Scientist: A glutamine on a helix of L-fucose mutarotase, our target, lies against two aromatic rings of a 70-residue minibinder.

The target sequence is: MLKSIDPLLSGACLHLLDEMGHGDQLGLVDRNFPAHRYGKPVIDLRGADTAAAARALFSVLPLDSFVTEPIRRMEIDDAPEKINESTAALQNLADAAHGAPVRIGSLERFAFYDAAQQAYAFVQTGETIGYSCYLIRKGVV

The starting binder is: MKSEEQREQLRKEAQEGLVLYYKVFKRSPKSSEEYKYYEQFFFNNIRILQEKGYPPEDYEGALALYEALQ

Predicted starting complex, target first:
């Protein structure tokens, strides 16, 4: 536990986030996402939901301002118009941390699985709301 | 089960979203992609505050301002 650092952010998590370069992607994924099969580091945050994990991550991780969609989400039933409570919360949190509106793009489910191959690491939450999976692109400070 | 602290954080974040998205509505044409994108999240924040049982004064002002822009 550190002063001024969200208690959800372990030393191992902080180490991974610090190692990521500009444009590297972090997967923030729900309890059912097959994070371990990608062969990338997986940070276990199963005690947190999407909002809590995102709040913690965005307290230290800058969003990429050099791309239109620094965050891309998994679509619900391949329907980009469907928004769950996790995505609504994430939108609010990303906007607040970035200090300006942030665009969250969407990917069809299997396109999301393919895009996740580019992730540097994953943070796996205990989120029970399905399709609560995101790729977050690290920016600069 | 969310703690009281977690519920208060979600409330604050939803309210901040209402303020931010209202600024988008003021600067963007109603027909623009930007307006349409953030309009859905404006109403998602209203819905969250209503469903969680927060007092109407937490969101009615923002809703009235939105309606006046129409």
């Amino acid at each position: 536990m550190l002063k001024s650092i969200d208690p959800l952010l372990s030393g191992a998590c902080l180490h991974l986030l610090d190692e990521m370069g500009h444009g590297d992607q972090l997967g923030l994924v729900d309890r059912n996402f097959p994070a371990h099969r990608y062969g990338k580091p997986v940070i276990d945050l199963r005690g947190a939901d999407t909002a809590a994990a995102a709040r913690a991550l965005f307290s230290v991780l800058p969003l990429d301002s050099f791309v239109t969609e620094p965050i891309r989400r998994m679509e619900i039933d391949d329907a980009p118009e469907k928004i769950n409570e996790s995505t609504a919360a994430l939108q609010n949190l990303a906007d607040a941390a970035h200090g300006a509106p942030v665009r969250i793009g969407s990917l069809e489910r299997f396109a999301f699985y393919d895009a996740a191959q580019q992730a540097y690491a994953f943070v796996q939450t205990g989120e029970t709301i399905g399709y609560s999976c995101y790729l977050i692109r690290k920016g600069v400070v | 089960m969310k703690s009281e602290e977690q519920r208060e954080q979600l409330r604050k974040e939803a309210q901040e979203g209402l303020v931010l998205y209202y600024k988008v509505f003021k600067r963007s044409p109603k027909s623009s992609e930007e307006y349409k994108y953030y309009e859905q999240f404006f109403f998602n924040n209203i819905r969250i505050l209503q469903e969680k049982g927060y007092p109407p004064e937490d969101y009615e002002g923002a809703l009235a301002l939105y309606e006046a822009l129409q």

How do they meet?

Colleague: Two binder helices cover the target helix bearing that glutamine, Q91, and the loops on either side. All structures and changes in binding here are computed, not measured. Each variant is compared with the parent sequence, the best design up to that point.

Scientist: Take Y37→F, F41→Y and I48→V together. Y37 hydrogen-bonds to target Q91 and the I104 backbone, and rests on R103. F41 sits against target I83, T87, A88 and Q91, while I48 grazes A88. Is this variant's predicted binding weaker or stronger?

Colleague: Much weaker, the prediction says, with no reliable pose. Losing the hydroxyl at 37 or burying one at 41 could be costly, but the three mutations cannot be separated.

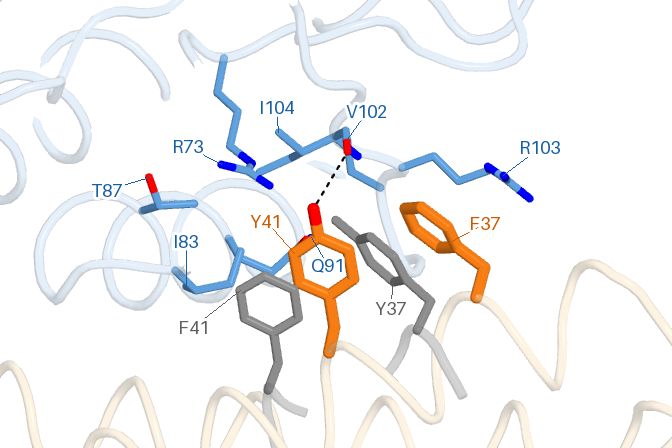
F41→Y and Y37→F near target I83, Q91 and I104, with old side chains gray, new ones orange and target residues blue. Throughout, dashed lines are the polar contacts of just the one model drawn; only those that persist from model to model count as bonds in the text.

Scientist: N44 brushes target I83 and A88. Would modelled binding be better or worse after N44→D?

Colleague: Worse, by prediction. The aspartate only grazes I83. Its negative charge may be unwelcome near target E85.

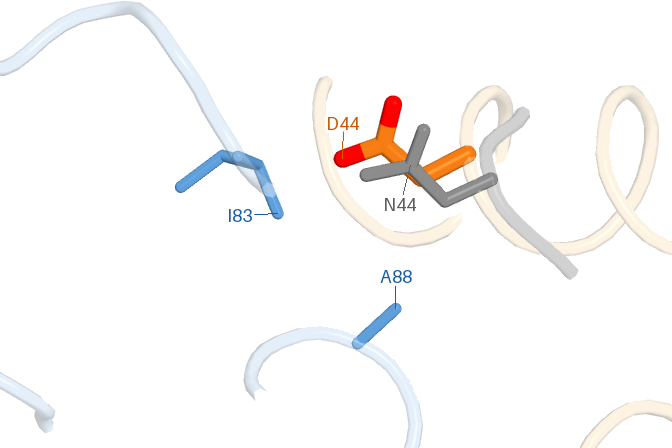
N44→D beside target I83 and A88.

Scientist: Y38 lies on target P101 and hydrogen-bonds to the V102 backbone. Is computed binding enhanced by Y38→D?

Colleague: No, it is predicted to be greatly diminished, and no dependable pose emerges. A short, charged side chain probably cannot replace a ring stacked on proline.

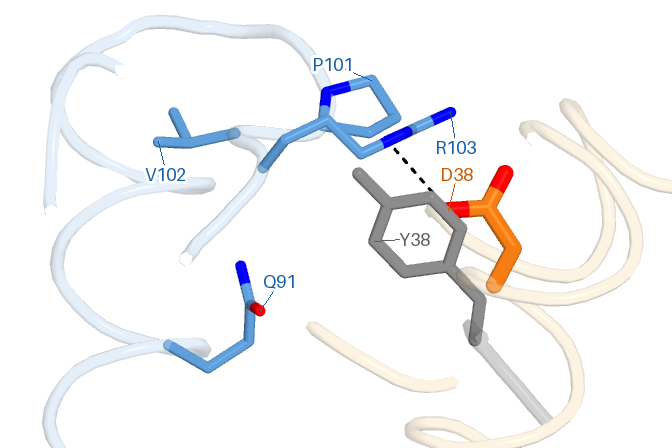
Y38→D beside target P101, V102 and R103.

Scientist: L20, on the first helix, rests against target D95 and P101. How is L20→R expected to affect the favourability of binding?

Colleague: It rises sharply in the prediction, making this the parent sequence. Arginine lies along target D95 and A96. Its reach and its positive charge near the aspartate may both help, though no salt bridge appears.

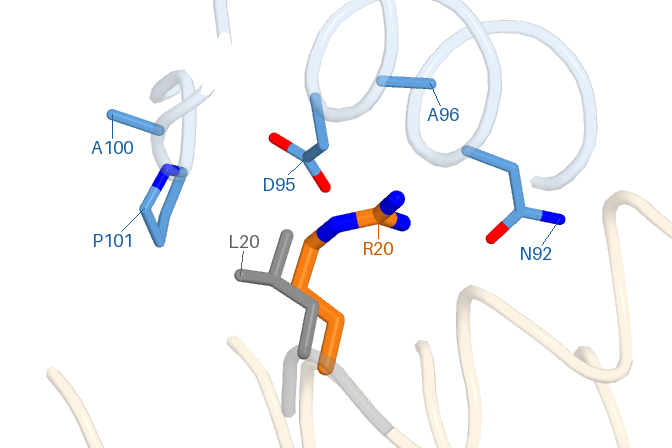
L20→R near target D95, A96 and P101.

Scientist: R27 has only a glancing contact with target P101. Is the R27→K variant predicted to bind more weakly or more strongly?

Colleague: Probably neither; the predictions are roughly equal, so R27 stays. Lysine makes no lasting target contact, but there was apparently little to lose.

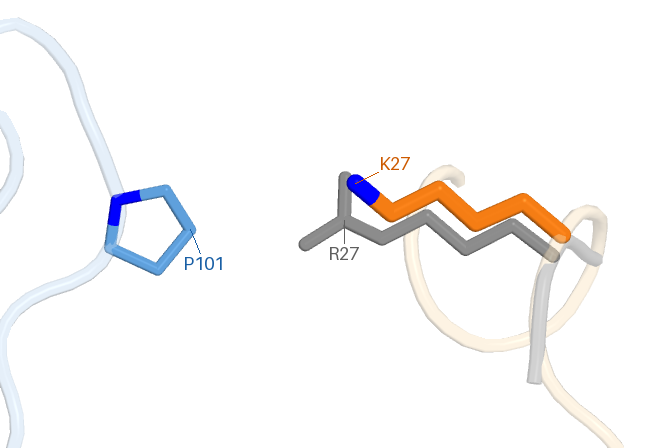
R27→K near target P101.

Scientist: R20 now lies along target D95 and A96. Better or worse after R20→T?

Colleague: Far worse, as modelled. Threonine just skims target D95 and P101, and seems too short to cover this patch.

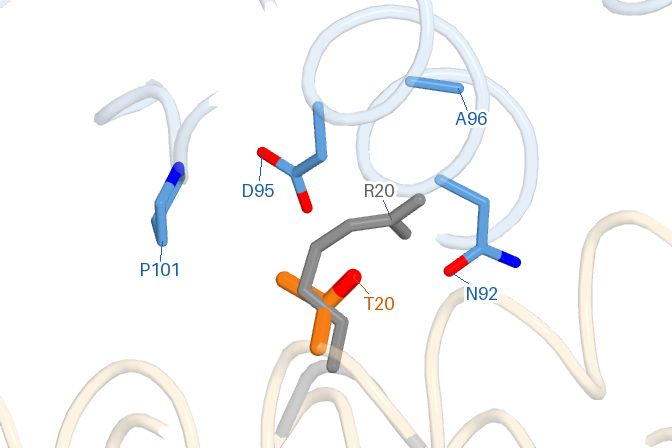
R20→T near target D95, A96 and P101.

Scientist: In the present parent sequence, N44 rests on target I83. Is N44→K expected to enhance binding?

Colleague: Yes, predicted binding is enhanced, and this becomes the parent sequence. Lysine lies against target I83 and N84 and hydrogen-bonds to the I83 backbone. Elsewhere, binder R20 gains a hydrogen bond to the target's N92 backbone, and binder Y21 settles against Q91. A long, positive donor seems to suit this loop, which fits aspartate's poorer showing.

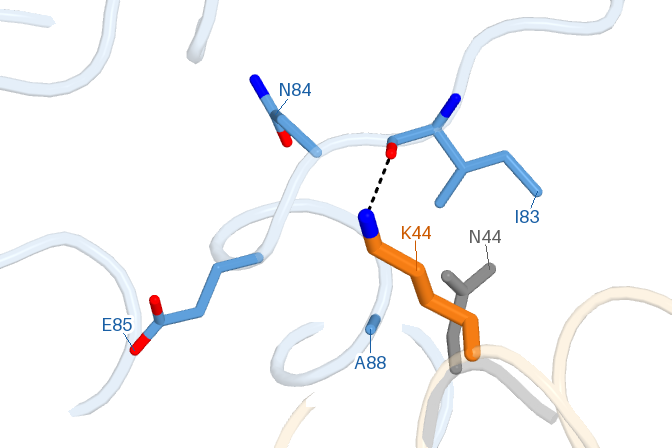
N44→K beside target I83, N84 and E85.

Scientist: Consider K2→N, Y21→H and Y37→G together. K2 forms a salt bridge with target D49. Y21 touches target Q91 and hydrogen-bonds to N92, and Y37 engages Q91, R103 and I104. What happens to the predicted favourability of binding?

Colleague: The computed favourability falls steeply, leaving no trustworthy pose. Changing both tyrosines around target Q91 is a plausible cause, though no one mutation can be blamed.

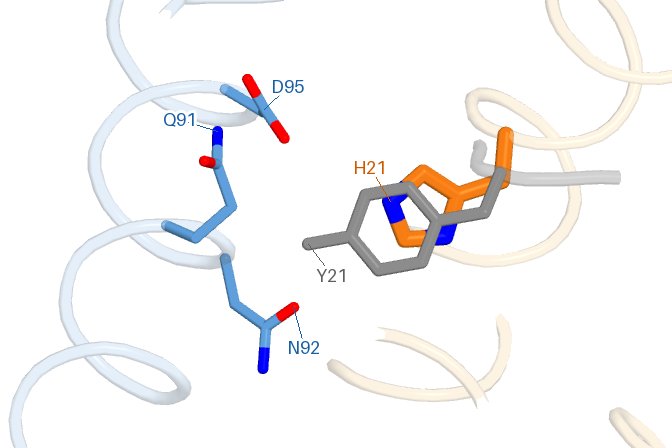
Y21→H, overlaid on the parent sequence's pose, with target Q91, N92 and D95.

Scientist: F41 nestles among target I83, T87, A88 and Q91. Would the F41→L variant's predicted binding be weaker or stronger?

Colleague: It is predicted to be much weaker. Leucine keeps I83 and Q91 but misses T87 and A88. Binder Y21 and Q40 gain hydrogen bonds to the target backbone, while K2 loses its salt bridge and R20 loses target N92 and A96. The binder seems to shift when this hollow is underfilled.

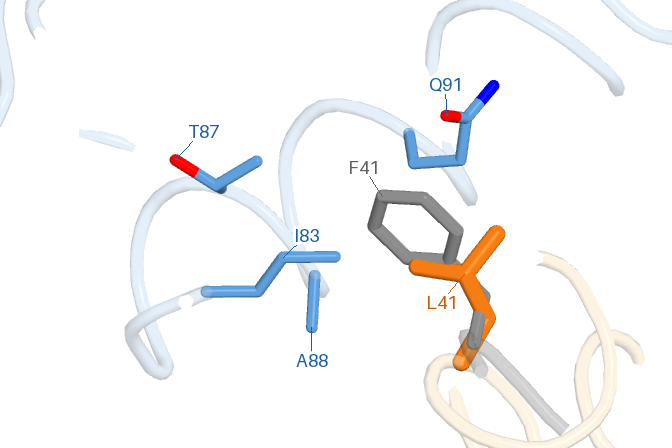
F41→L among target I83, T87, A88 and Q91.

Scientist: Q9 leans on target R55. Would computed binding be better or worse after Q9→A?

Colleague: Neither, it is expected to be similar, and Q9 stays. Alanine hardly reaches R55, so that contact probably contributes little.

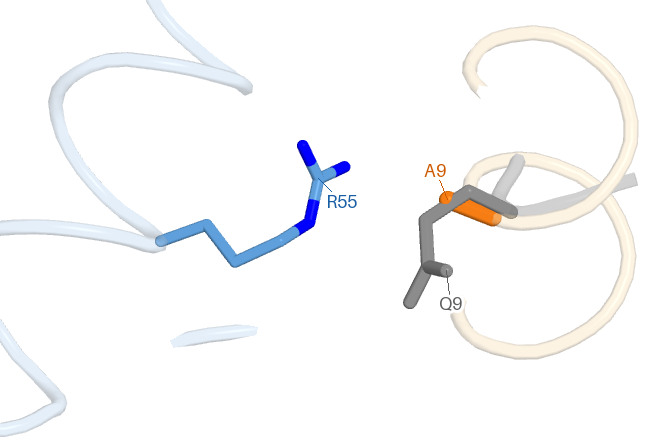
Q9→A beside target R55.

Scientist: Does F41→G, at the ring that meets target I83, T87, A88 and Q91, enhance modelled binding?

Colleague: No, predicted binding is severely diminished, with no credible pose. Glycine would leave the hollow empty and may also loosen the binder's helix.

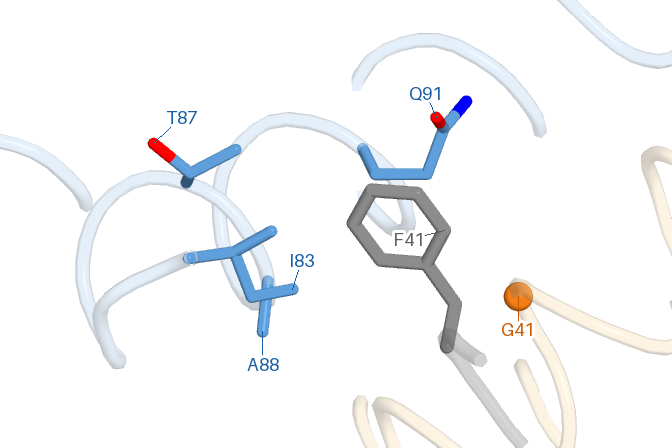
F41→G with target I83, T87, A88 and Q91.

Scientist: R20 hydrogen-bonds to the target's N92 backbone and covers D95 and A96. How does R20→V affect favourability?

Colleague: It goes down in the model. Valine retains only target D95. Like threonine, it is short and branched near the backbone, so it probably lacks the reach.

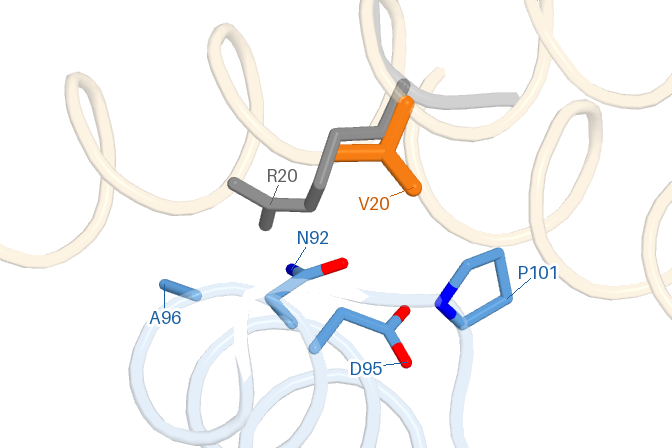
R20→V near target N92, D95 and A96.

Scientist: And R20→F, replacing that same arginine on target N92, D95 and A96? Is the expected binding weaker or stronger?

Colleague: Roughly equal by prediction, so arginine stays. The ring covers target D95, A100 and P101. Binder Y38 also meets target Q91, while binder E51 comes near the like-charged target E85. Position 20 apparently needs no charge if a large side chain covers enough surface.

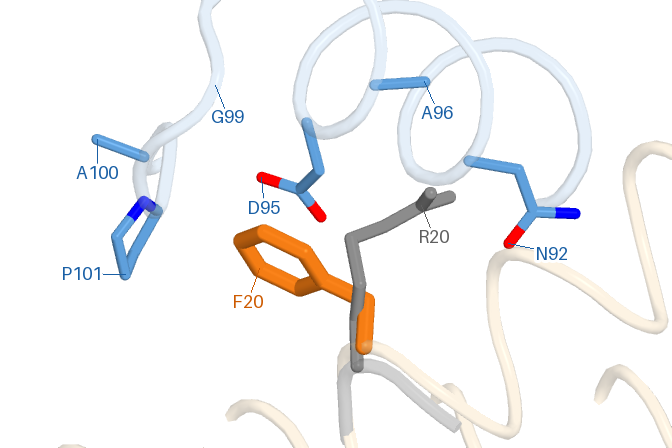
R20→F near target D95, A100 and P101.

Scientist: What about F41→T, at the ring set among target I83, T87, A88 and Q91? Better or worse?

Colleague: Far worse, according to the prediction. Threonine touches only Q91. Binder R20 loses its bond to target N92, Y21 leaves target Q91, and Q40 leaves target I83. A small polar residue seemingly cannot hold its neighbours in place.

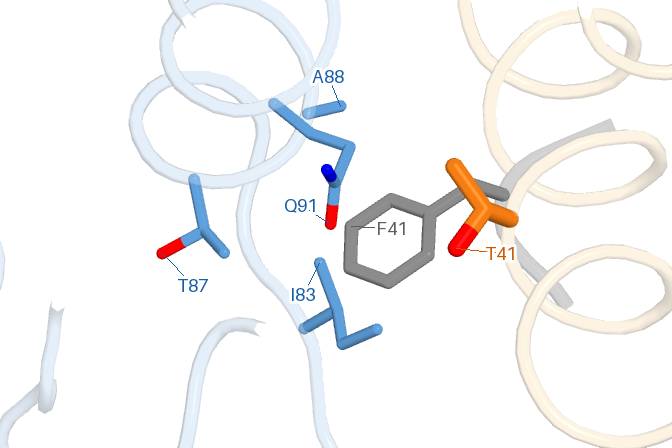
F41→T among target I83, T87, A88 and Q91.

Scientist: Y38 now rests on target P101 and R103, with its hydrogen bond to the V102 backbone. Is computed binding enhanced by Y38→F?

Colleague: No, it is predicted to be essentially unaltered, so the parent sequence stands. Phenylalanine keeps P101 and R103 without the hydrogen bond, though binder Y21 slips off target Q91. Taken with the aspartate result, this suggests the ring matters more than the hydroxyl.

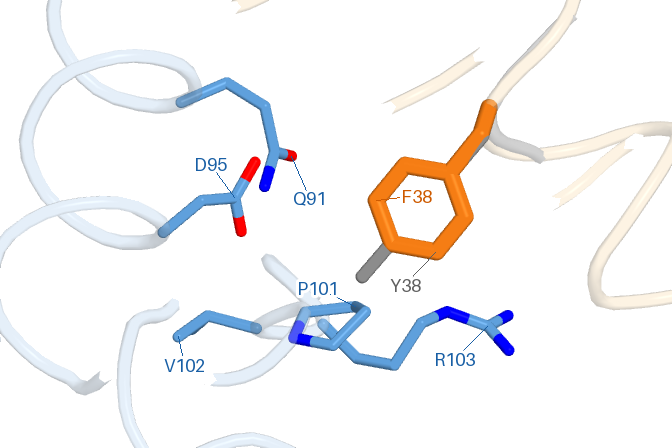
Y38→F beside target P101, V102 and R103.

Scientist: Q40 lies against target I83. How does Q40→V affect favourability?

Colleague: It is about unchanged in the model, and the mutation is not kept. Valine only brushes I83, and binder Y38 gains contact with target Q91. Position 40 looks peripheral.

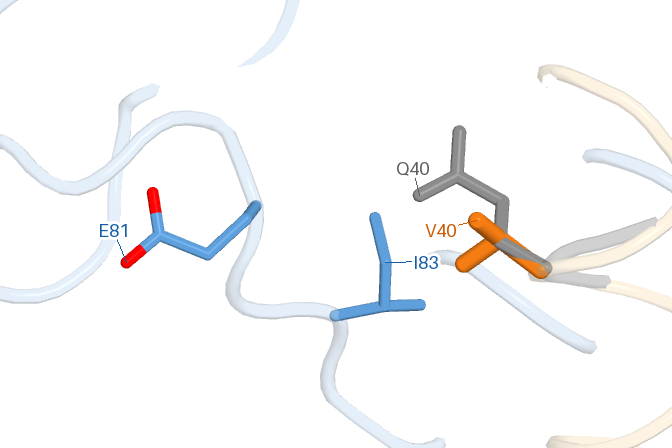
Q40→V near target E81 and I83.

Scientist: Combine K2→L, Y38→F and Q40→A. K2 pairs with target D49, Y38 meets target P101, V102 and R103, and Q40 touches target I83. Is predicted binding weaker or stronger?

Colleague: Stronger, as modelled, and all three enter the parent sequence. L2 has no lasting target contact, F38 keeps P101 and R103, and A40 grazes I83. Binder E51 again approaches target E85. These contacts do not explain the gain. Y38→F alone was neutral, and the other two are not isolated.

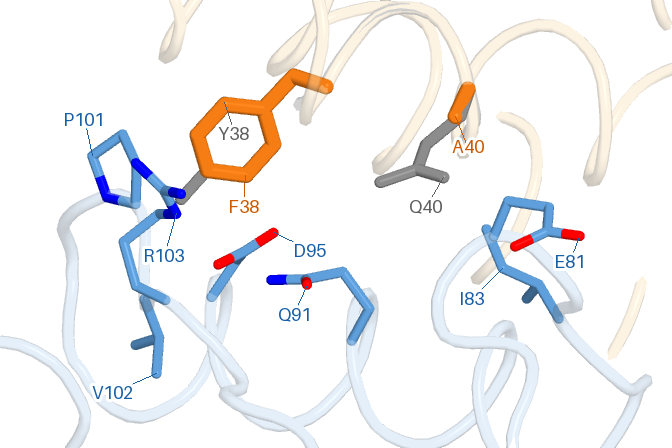
Y38→F and Q40→A near target I83, P101 and R103.

Scientist: Take R27→G, E33→D and F41→V together. R27 skims target P101, E33 forms a salt bridge with target R103, and F41 meets target I83, T87, A88 and Q91. Better or worse?

Colleague: Much worse, as computed. G27 and D33 make no stable target contact, and V41 keeps only I83 and Q91. Binder Y37 loses its bond to target I104, F38 trades target R103 for Q91, and R20 leaves target A96. A new salt bridge from R20 to target D95 and contact between binder V24 and target P101 do not compensate. The loss fits the other small residues at 41, though the accompanying mutations may contribute.

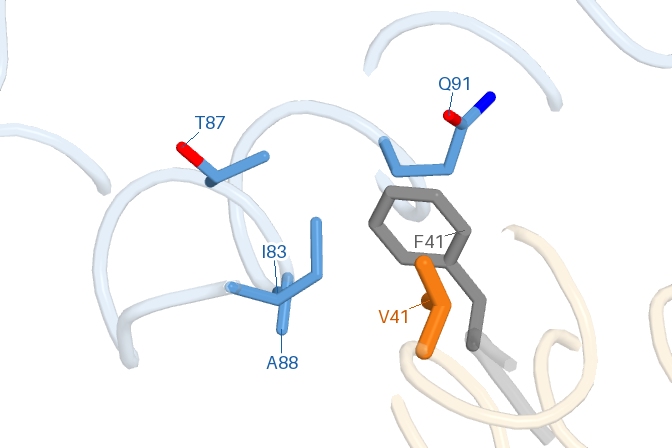
F41→V among target I83, T87, A88 and Q91.

Scientist: Which design comes out best overall?

Colleague: The one carrying K2→L, L20→R, Y38→F, Q40→A and N44→K. It is predicted to bind far better than the start, with a confidently modelled interface.

Its sequence is: MLSEEQREQLRKEAQEGLVRYYKVFKRSPKSSEEYKYFEAFFFKNIRILQEKGYPPEDYEGALALYEALQ

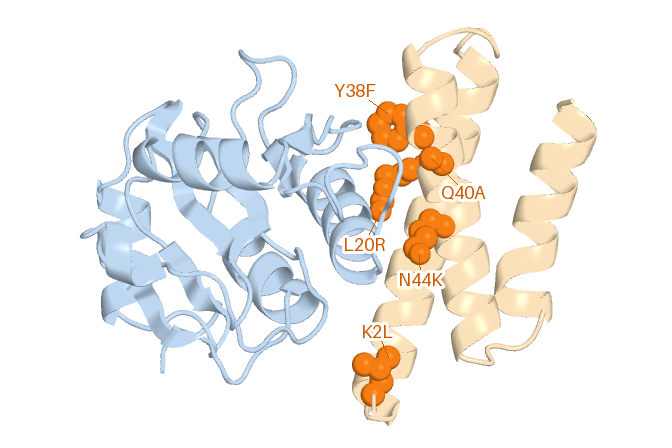
The whole final complex, with the target pale blue, the binder pale orange and side chains that differ from the start as orange spheres.

Scientist: So what does this target want from a binder?

Colleague: The predictions favor phenylalanine at binder position 41, filling the hollow among target I83, T87, A88 and Q91, and an aromatic ring at 38 over target P101 and R103. They favor a large side chain at 20 along target D95, either arginine or phenylalanine, and lysine at 44 reaching the target's I83 backbone.

Binder Y21 and Y37 hydrogen-bond to target N92 and Q91 and look worth keeping, though they were changed only in combinations. Binder E13, E33 and K52 form salt bridges with target R55, R103 and E85, of unknown individual worth. Binder positions 9, 27 and 40 seem tolerant, and the salt bridge from position 2 appears dispensable.

The predictions argue against smaller residues at 41, short branched ones at 20, and aspartate at 38 or 44.